Maturing a nanobody against an archaeal helix-turn-helix domain, one substitution at a time

The target was a helix-turn-helix type 11 domain-containing protein from Candidatus Lokiarchaeota archaeon, and the chain used here may be only one domain of it. Proteins with this fold commonly bind DNA. Target sequence: MSNIEIKQIILEFLKRSYPKDFSVQEVANETKFHRNTVSVYLKVMVAEKKVLITRKIGKANLYSFLKL

The binder was a nanobody, a single antibody domain that reaches its target mainly through three loops, CDR1, CDR2 and CDR3. Starting design: DVQLVESGGGLVQPGGSLRLSCAASGRTISTDVVGWFRQAPGKAREFVVAIINGDNTVDAVSLEGRFTISRDNAKNTVYLQINSLRPEDTAVYYCASWAASYDSSGYPKLTLSYWGQGTLVTVSS

Here is the predicted structure of the unmutated complex.
């Protein structure tokens, strides 16, 4: 079983939602994917320069699609 | 056990339309994340469209809104409507569903996934 398709869904969700940003928990709530899976893929996509950490609210990072 | 069966593929003309079906058995998919993916020869499988939380949908921006997902809960079936067909839409189309379990506090935990075997769409050039 592969989770790469989950990564694709999360990325397209962020693209459609641009310029809004989301915490890990907000993405998990919106997509129904487990927050641990969402967290892993958001970090991967930040490293791939597809997603940007836009700000911090308290201890939480917020993420958005990285429009180039 | 759980089975997703796609149908409705075939040979179609450019500019035409086609509706694919994904019939589920072994579990009710009405609360799942459900989606369509496609794989053209020699290419990686790519995301097309999904129903996520509630009735909200997410489609691949690059596909220009030509692909619409719907769900008929009474038939435990998901559909893909493909409009304005182009030769580059030729691919095997796969239906997928992801089930979540919830802990005692109502938070999602492990997401399970199920896949169909695919249905071939060929758009003549």
């Amino acid at each position: 079983m592969s989770n790469i398709e989950i990564k694709q869904i999360i990325l397209e969700f962020l693209k459609r939602s641009y310029p809004k940003d989301f915490s890990v928990q907000e993405v998990a709530n919106e997509t129904k994917f487990h927050r641990n899976t969402v967290s892993v893929y958001l970090k991967v996509m930040v490293a791939e320069k597809k997603v940007l950490i836009t700000r911090k609210i308290g201890k939480a990072n917020l993420y958005s699609f990285l429009k180039l | 056990d759980v089975q997703l069966v796609e149908s409705g593929g075939g040979l179609v003309q450019p500019g035409g339309s086609l509706r694919l079906s994904c019939a589920a058995s072994g579990r009710t998919i009405s609360t799942d994340v459900v989606g369509w993916f496609r794989q053209a020869p020699g290419k990686a499988r790519e995301f097309v469209v999904a129903i996520i939380n509630g009735d909200n949908t997410v489609d691949a921006v690059s596909l220009e809104g030509r692909f619409t997902i719907s769900r008929d809960n009474a038939k435990n079936t998901v559909y893909l409507q493909i409009n304005s067909l182009r030769p580059e839409d030729t691919a095997v189309y796969y239906c997928a569903s992801w089930a979540a379990s919830y802990d005692s506090s109502g938070y999602p935990k492990l997401t399970l996934s199920y896949w169909g075997q695919g249905t071939l769409v060929t758009v003549s050039s």

Residues are numbered sequentially along each chain, not by an antibody scheme. All structures and outcomes below were computed from models, not measured, so every statement about binding is a prediction.

In its modelled pose, the starting design lay across two stretches of the target: the helix from Glu5 to Arg16, and the segment from Asn29 to His34. The binder's framework covered the first part of the helix, with Arg45 in a salt bridge to target Glu5 and Phe47 against target Gln8, Ile9 and Glu12. CDR2 ran over target Phe13 and the Asn29 to Lys32 stretch, and binder Asp59 paired with target Arg16. In CDR3, Trp98 lay against target Glu5, Ile6, Ile9 and Phe33. This design was the first incumbent, and each later design was compared with the incumbent of its moment.

The first design combined two substitutions, valine 33 to serine in CDR1 and alanine 99 to glycine in CDR3. Our model suggests that the pair enhances recognition of the target, and this design became the incumbent. Val33 had rested on target Lys32 and Phe33. Ser33 gave up Phe33, kept Lys32, and placed a side-chain hydrogen bond on the backbone of target Thr31. Position 99 made little contact either way. The polar serine probably suits this exposed stretch of backbone, but the two substitutions were not tested apart.

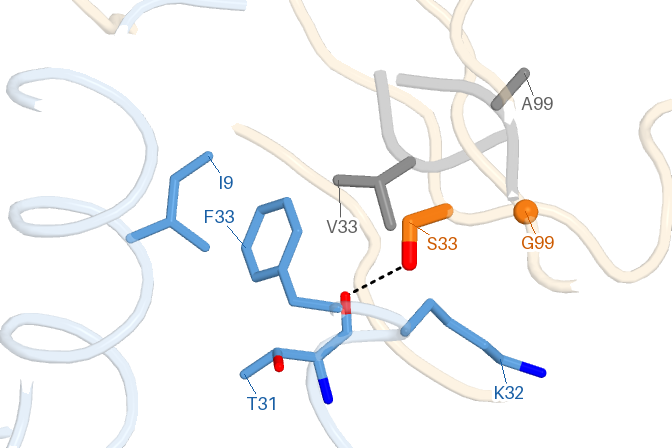
Valine 33 to serine and alanine 99 to glycine near target Ile9, Thr31, Lys32 and Phe33, with the old side chains in gray, the new ones in orange and the target's residues in blue. Only one of the repeated predictions is pictured each time, with dashes for its possible hydrogen bonds; the text counts only contacts that most of the models share.

The second design carried asparagine 53 to glycine, in CDR2. The change seems to hurt predicted binding, so the incumbent stayed. The Asn53 side chain had hydrogen-bonded to target Glu30 and lain against Glu30 and Lys32. Gly53, with no side chain, kept only a backbone-to-backbone hydrogen bond with Glu30. The lost side-chain hydrogen bond may account for the drop.

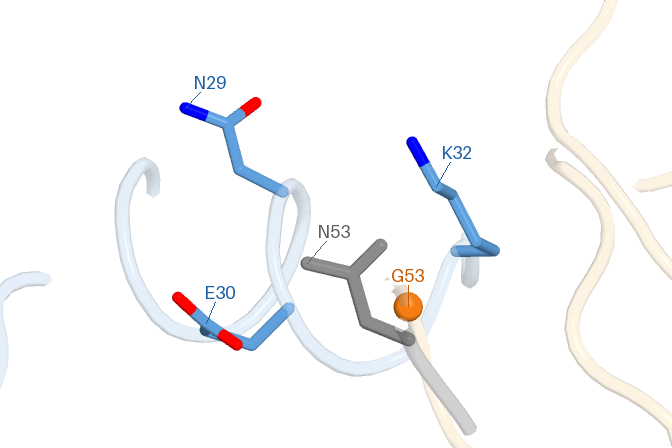
Asparagine 53 to glycine, beside target Asn29, Glu30 and Lys32.

The third design changed isoleucine 52 to leucine, also in CDR2. Under this variant, interaction with the target is predicted to be favoured, and the design became the incumbent. Both side chains lay on target Phe13, but Ile52 also touched Glu30 where Leu52 touched Thr31. Next to it, Asn53 exchanged its side-chain hydrogen bond to Glu30 for a backbone one. Leucine is as greasy as isoleucine but branches differently, so shape may matter here; the contacts were mostly traded and do not settle it.

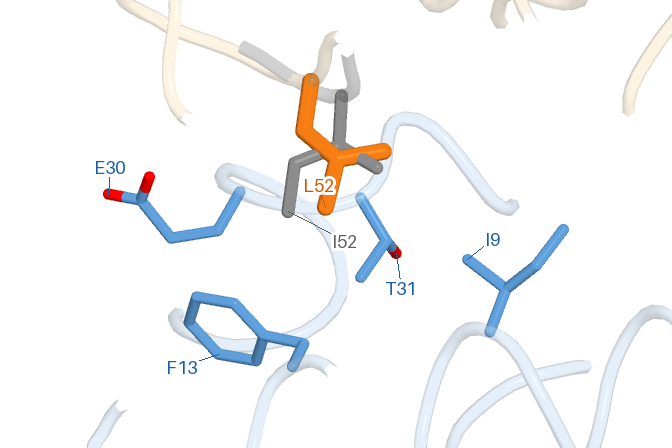
Isoleucine 52 to leucine, facing target Ile9, Phe13, Glu30 and Thr31.

The fourth design took asparagine 53 to isoleucine. As a result, predicted affinity toward the target is lost, and by a wide margin; the incumbent was retained. Ile53 kept the backbone hydrogen bond with target Glu30 and still lay on Glu30 and Lys32, just as Asn53 had. Elsewhere, binder Phe47 and Trp115 even gained contacts with target Glu12 and Glu5. The contacts therefore do not explain so large a fall.

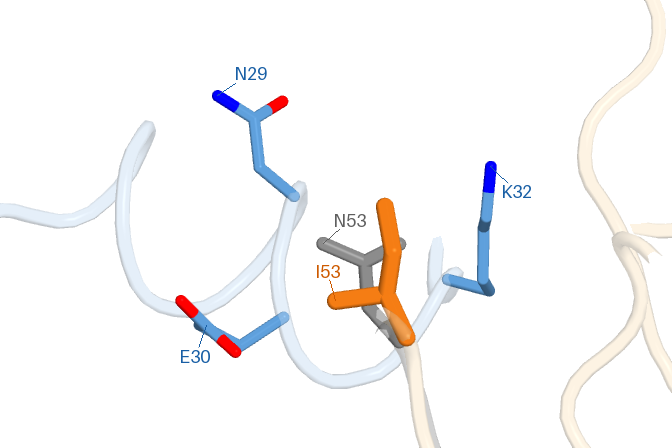
Asparagine 53 to isoleucine, beside target Asn29, Glu30 and Lys32.

The fifth design paired leucine 52 to isoleucine with leucine 110 to glycine, the latter in CDR3. After these two substitutions, the binder is expected to hold on to the target more loosely than the incumbent, which stayed in place. Ile52 touched target Phe13, Glu30 and Thr31, one residue more than Leu52 had, while position 110 only grazed target His34 before and after. Trp98 lost its contact with target Lys32. The isoleucine by itself would simply undo the third design's gain, so it probably contributed; the share of glycine 110 is unknown.

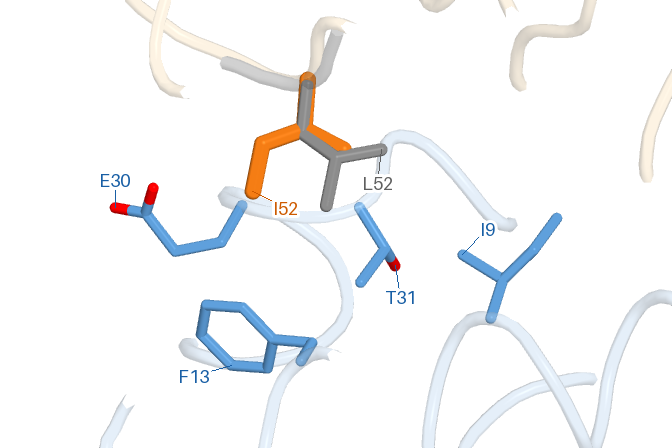
Leucine 52 to isoleucine, facing target Ile9, Phe13, Glu30 and Thr31.

The sixth design returned to asparagine 53 to glycine, now with Leu52 alongside. Introduced into this binder, the substitution gives a predicted affinity that is improved, and the design became the incumbent. Asn53 had lain on target Glu30 and Lys32 and shared a backbone hydrogen bond with Glu30. Gly53 kept that bond, and neighbouring Gly54 added another to the same residue. Unlike in the second design, there was no side-chain hydrogen bond to Glu30 left to lose, which may be why the same substitution now came out differently.

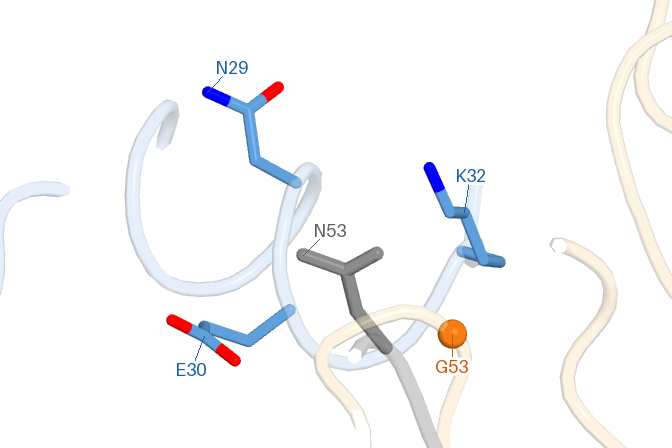
Asparagine 53 to glycine in the leucine 52 background, beside target Asn29, Glu30 and Lys32.

The seventh design joined glycine 54 to phenylalanine with threonine 57 to tyrosine, both in CDR2. Our model suggests that together they severely hinder recognition of the target, and the incumbent was kept. Gly54 had offered its backbone to target Glu30, and Thr57 had hydrogen-bonded to target Arg16 through both backbone and side chain. With the aromatic pair, the model could no longer place the binder reliably. Two much bulkier side chains may not fit where this loop runs close to the target, though which one did more harm cannot be told.

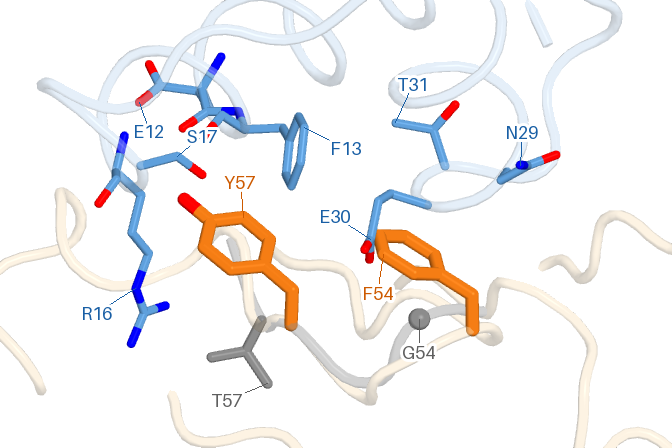
Glycine 54 to phenylalanine and threonine 57 to tyrosine, laid onto the earlier design's pose near target Glu12, Phe13, Arg16, Ser17, Asn29, Glu30 and Thr31.

The eighth design combined aspartate 55 to glycine in CDR2 with threonine 111 to phenylalanine in CDR3. The changes seem to help predicted binding, and this design became the incumbent. Asp55 had made no lasting contact with the target, whereas Gly55 formed a backbone hydrogen bond to target Glu30. Thr111 had only skimmed Lys32, Phe33 and His34 of the target; Phe111 lay firmly against all three. The larger aromatic surface is a likely contributor, but the pair was not separated.

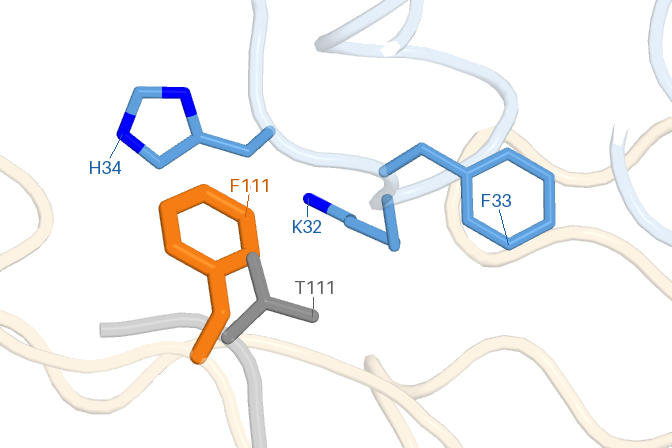
Threonine 111 to phenylalanine, against target Lys32, Phe33 and His34.

The ninth design changed leucine 52 to asparagine. Under this variant, interaction with the target is predicted to be strongly disfavoured, and the incumbent stayed. Leu52 had rested on target Phe13, Glu30 and Thr31. The Asn52 side chain instead hydrogen-bonded to the backbone of Glu30 and touched Lys32, and the whole binder shifted. Ser33, Gly53 and Gly54 lost their hydrogen bonds to the target, while Phe47 and Val61 gained some along the helix. A polar side chain is probably a poor partner for greasy Phe13.

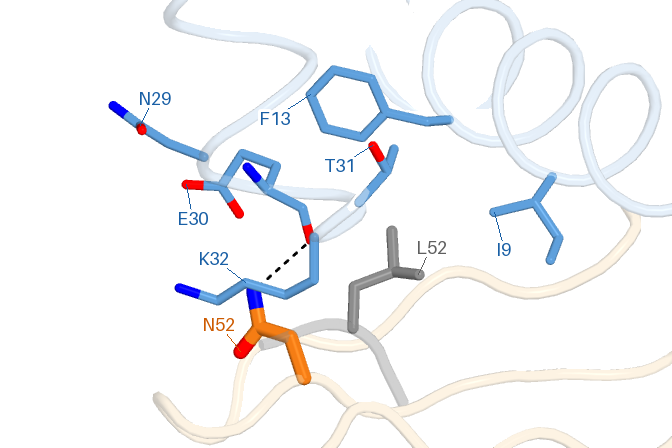
Leucine 52 to asparagine, near target Ile9, Phe13, Asn29, Glu30, Thr31 and Lys32.

The tenth design paired valine 58 to leucine in CDR2 with phenylalanine 111 to glycine in CDR3. As a result, predicted affinity toward the target is lost, to a moderate degree, and the incumbent was not replaced. Val58 had covered target Glu12 and Phe13; Leu58 reached Ile9 and Arg16 as well. Gly111, however, abandoned Lys32, Phe33 and His34, and only Leu110 made up a little on His34. The missing aromatic ring may outweigh the added contacts at 58, but neither substitution was tested alone.

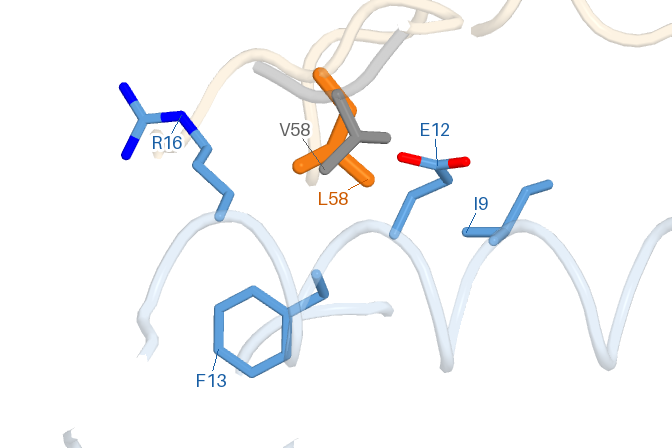
Valine 58 to leucine, over target Ile9, Glu12, Phe13 and Arg16.

The eleventh design put glycine 53 back to asparagine. After this substitution, the binder is predicted to hold on to the target much more loosely than the incumbent, which remained. Asn53 regained contacts with target Glu30 and Lys32, kept the backbone bond to Glu30, and added a side-chain hydrogen bond to the backbone of Asn29. In exchange, Gly54 and Gly55 lost their backbone hydrogen bonds to Glu30, and Leu52 lost its contact there. The larger side chain may have pushed the loop out of its favoured position.

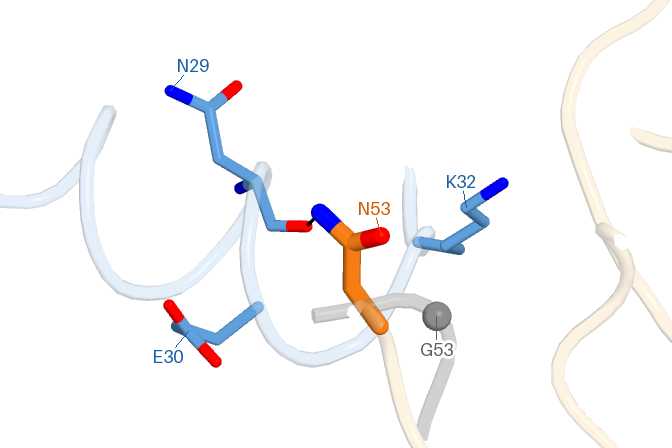
Glycine 53 to asparagine, beside target Asn29, Glu30 and Lys32.

The twelfth design made leucine 52 to isoleucine alone. Introduced into the binder, it gives a predicted affinity that is badly compromised, and the incumbent held. Leu52 had touched target Phe13, Glu30 and Thr31; with Ile52 the model found no placement it could trust. The two side chains are equally greasy and equal in size, which points to shape as the likely issue.

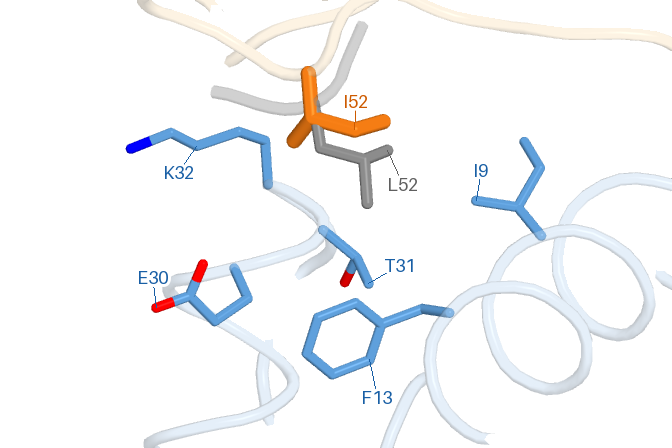
Leucine 52 to isoleucine, near target Ile9, Phe13, Glu30, Thr31 and Lys32.

The thirteenth design tried leucine 52 to valine. Our model suggests that this, too, greatly hinders recognition of the target, and the incumbent stayed. Again the contacts with target Phe13, Glu30 and Thr31 gave way to an unreliable placement. Valine is smaller than leucine and probably fills the space over Phe13 less well.

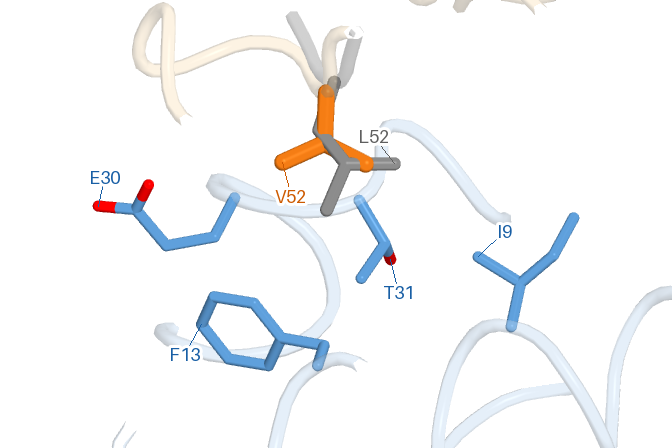
Leucine 52 to valine, facing target Ile9, Phe13, Glu30 and Thr31.

The fourteenth design changed valine 58 to arginine. The change seems to hurt predicted binding greatly, and the incumbent was kept. Val58 had nestled against target Glu12 and Phe13, while Arg58 left the model without a dependable pose. Glu12 might have welcomed a positive charge, but arginine is far larger than valine and also brings its charge near target Arg16, which may be why it failed to settle.

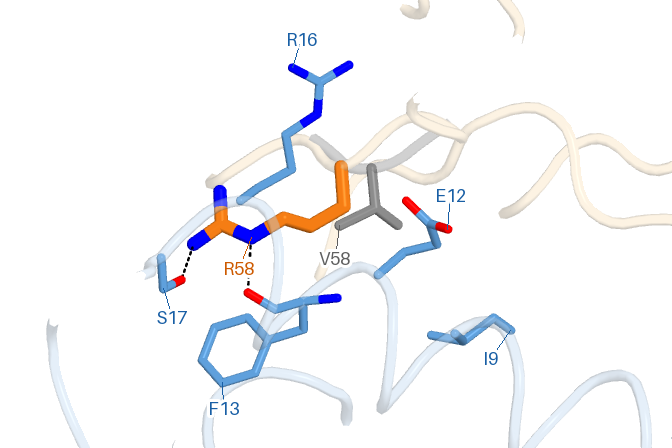
Valine 58 to arginine, near target Ile9, Glu12, Phe13, Arg16 and Ser17.

The fifteenth design combined glycine 53 to aspartate with asparagine 56 to glutamate, both in CDR2. Under this double variant, interaction with the target is predicted to be strongly disfavoured, and the incumbent stayed. Gly53 had shared a backbone hydrogen bond with target Glu30; Asn56 had bonded to Glu30 through both backbone and side chain and had lain on Phe13. No credible pose remained. Two new negative charges close to Glu30 would be expected to repel it, though their effects were not separated.

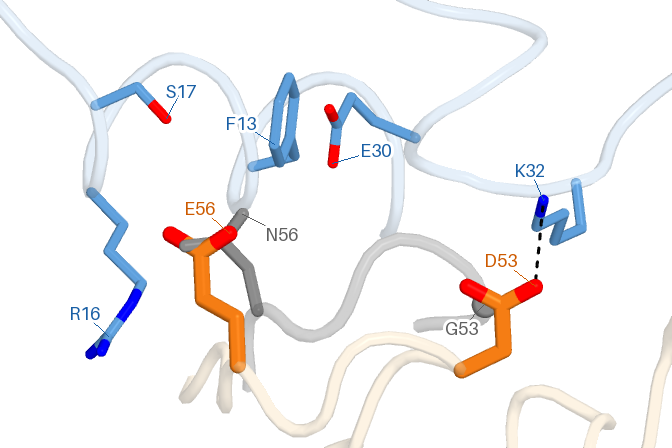
Asparagine 56 to glutamate and glycine 53 to aspartate, near target Phe13, Arg16, Ser17, Glu30 and Lys32.

The sixteenth design replaced tryptophan 98 with methionine, in CDR3. As a result, predicted affinity toward the target is lost, again by a large margin, and the incumbent was retained. Trp98 had covered target Met1, Ile9, Lys32 and Phe33, and its side chain had hydrogen-bonded to the backbone of Thr31. With Met98 the predicted pose became unreliable. Methionine is greasy but has neither the broad ring nor a group to make that hydrogen bond.

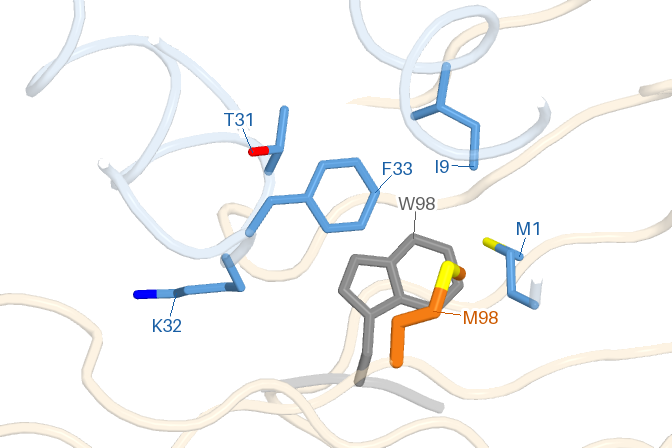
Tryptophan 98 to methionine, near target Met1, Ile9, Thr31, Lys32 and Phe33.

The seventeenth design joined leucine 52 to isoleucine with phenylalanine 111 to valine. After both, the binder is predicted to hold on to the target far more loosely than the incumbent, which kept its place. Ile52 left target Phe13 and Glu30 for Thr31 and Lys32, Val111 made no lasting contact, and the pose shifted, costing Ser33 its contacts with Thr31 and Lys32. Isoleucine 52 alone had already done great predicted harm in this background, so the part played by valine 111 stays open.

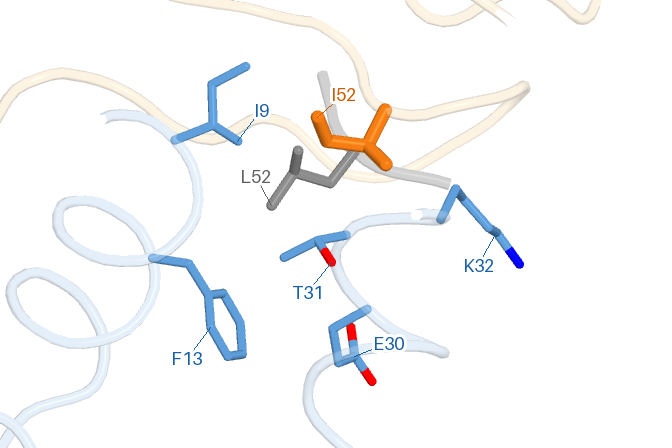
Leucine 52 to isoleucine, near target Ile9, Phe13, Glu30, Thr31 and Lys32.

The best design overall was therefore the eighth, which carried serine 33, leucine 52, glycine 53, glycine 55, glycine 99 and phenylalanine 111. It is predicted to bind far better than the starting design, in a confidently modelled pose. Final design: DVQLVESGGGLVQPGGSLRLSCAASGRTISTDSVGWFRQAPGKAREFVVAILGGGNTVDAVSLEGRFTISRDNAKNTVYLQINSLRPEDTAVYYCASWGASYDSSGYPKLFLSYWGQGTLVTVSS

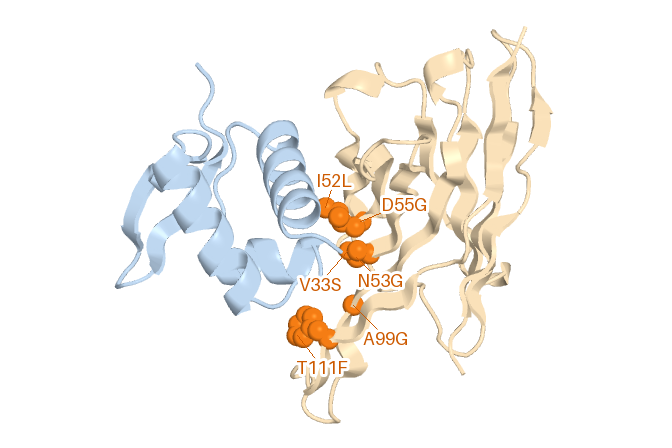
The whole final complex, with the target in pale blue, the binder in pale orange and the side chains that differ from the start as orange spheres.

What does this target want from a binder? The predictions favor a greasy side chain of the right shape at position 52, over target Phe13. Leucine served best; isoleucine was workable at the start but ranked lower, and in the final background isoleucine, valine and asparagine were all strongly disfavoured. At 53, the best choice depended on its neighbour: asparagine beside isoleucine 52, glycine beside leucine 52. Isoleucine at 53 fared badly, as did aspartate when paired with glutamate 56.

Glycines at 53, 54 and 55 let the backbone of CDR2 meet target Glu30. The predictions advise against bulk here and against added negative charge, although the evidence on both comes partly from paired substitutions. Position 58 favors a compact, greasy residue against Glu12 and Phe13. Arginine was poorly tolerated there, and leucine remains unresolved.

In CDR3, tryptophan 98 looks like an anchor, joining broad greasy contact with a hydrogen bond to Thr31. An aromatic residue at 111 appears useful against Lys32, Phe33 and His34, and a small polar residue at 33 appears to suit the Thr31 backbone, but neither was tested alone. The salt bridges from Arg45 to target Glu5 and from Asp59 to target Arg16 were never altered; their matched charges make them sensible to keep.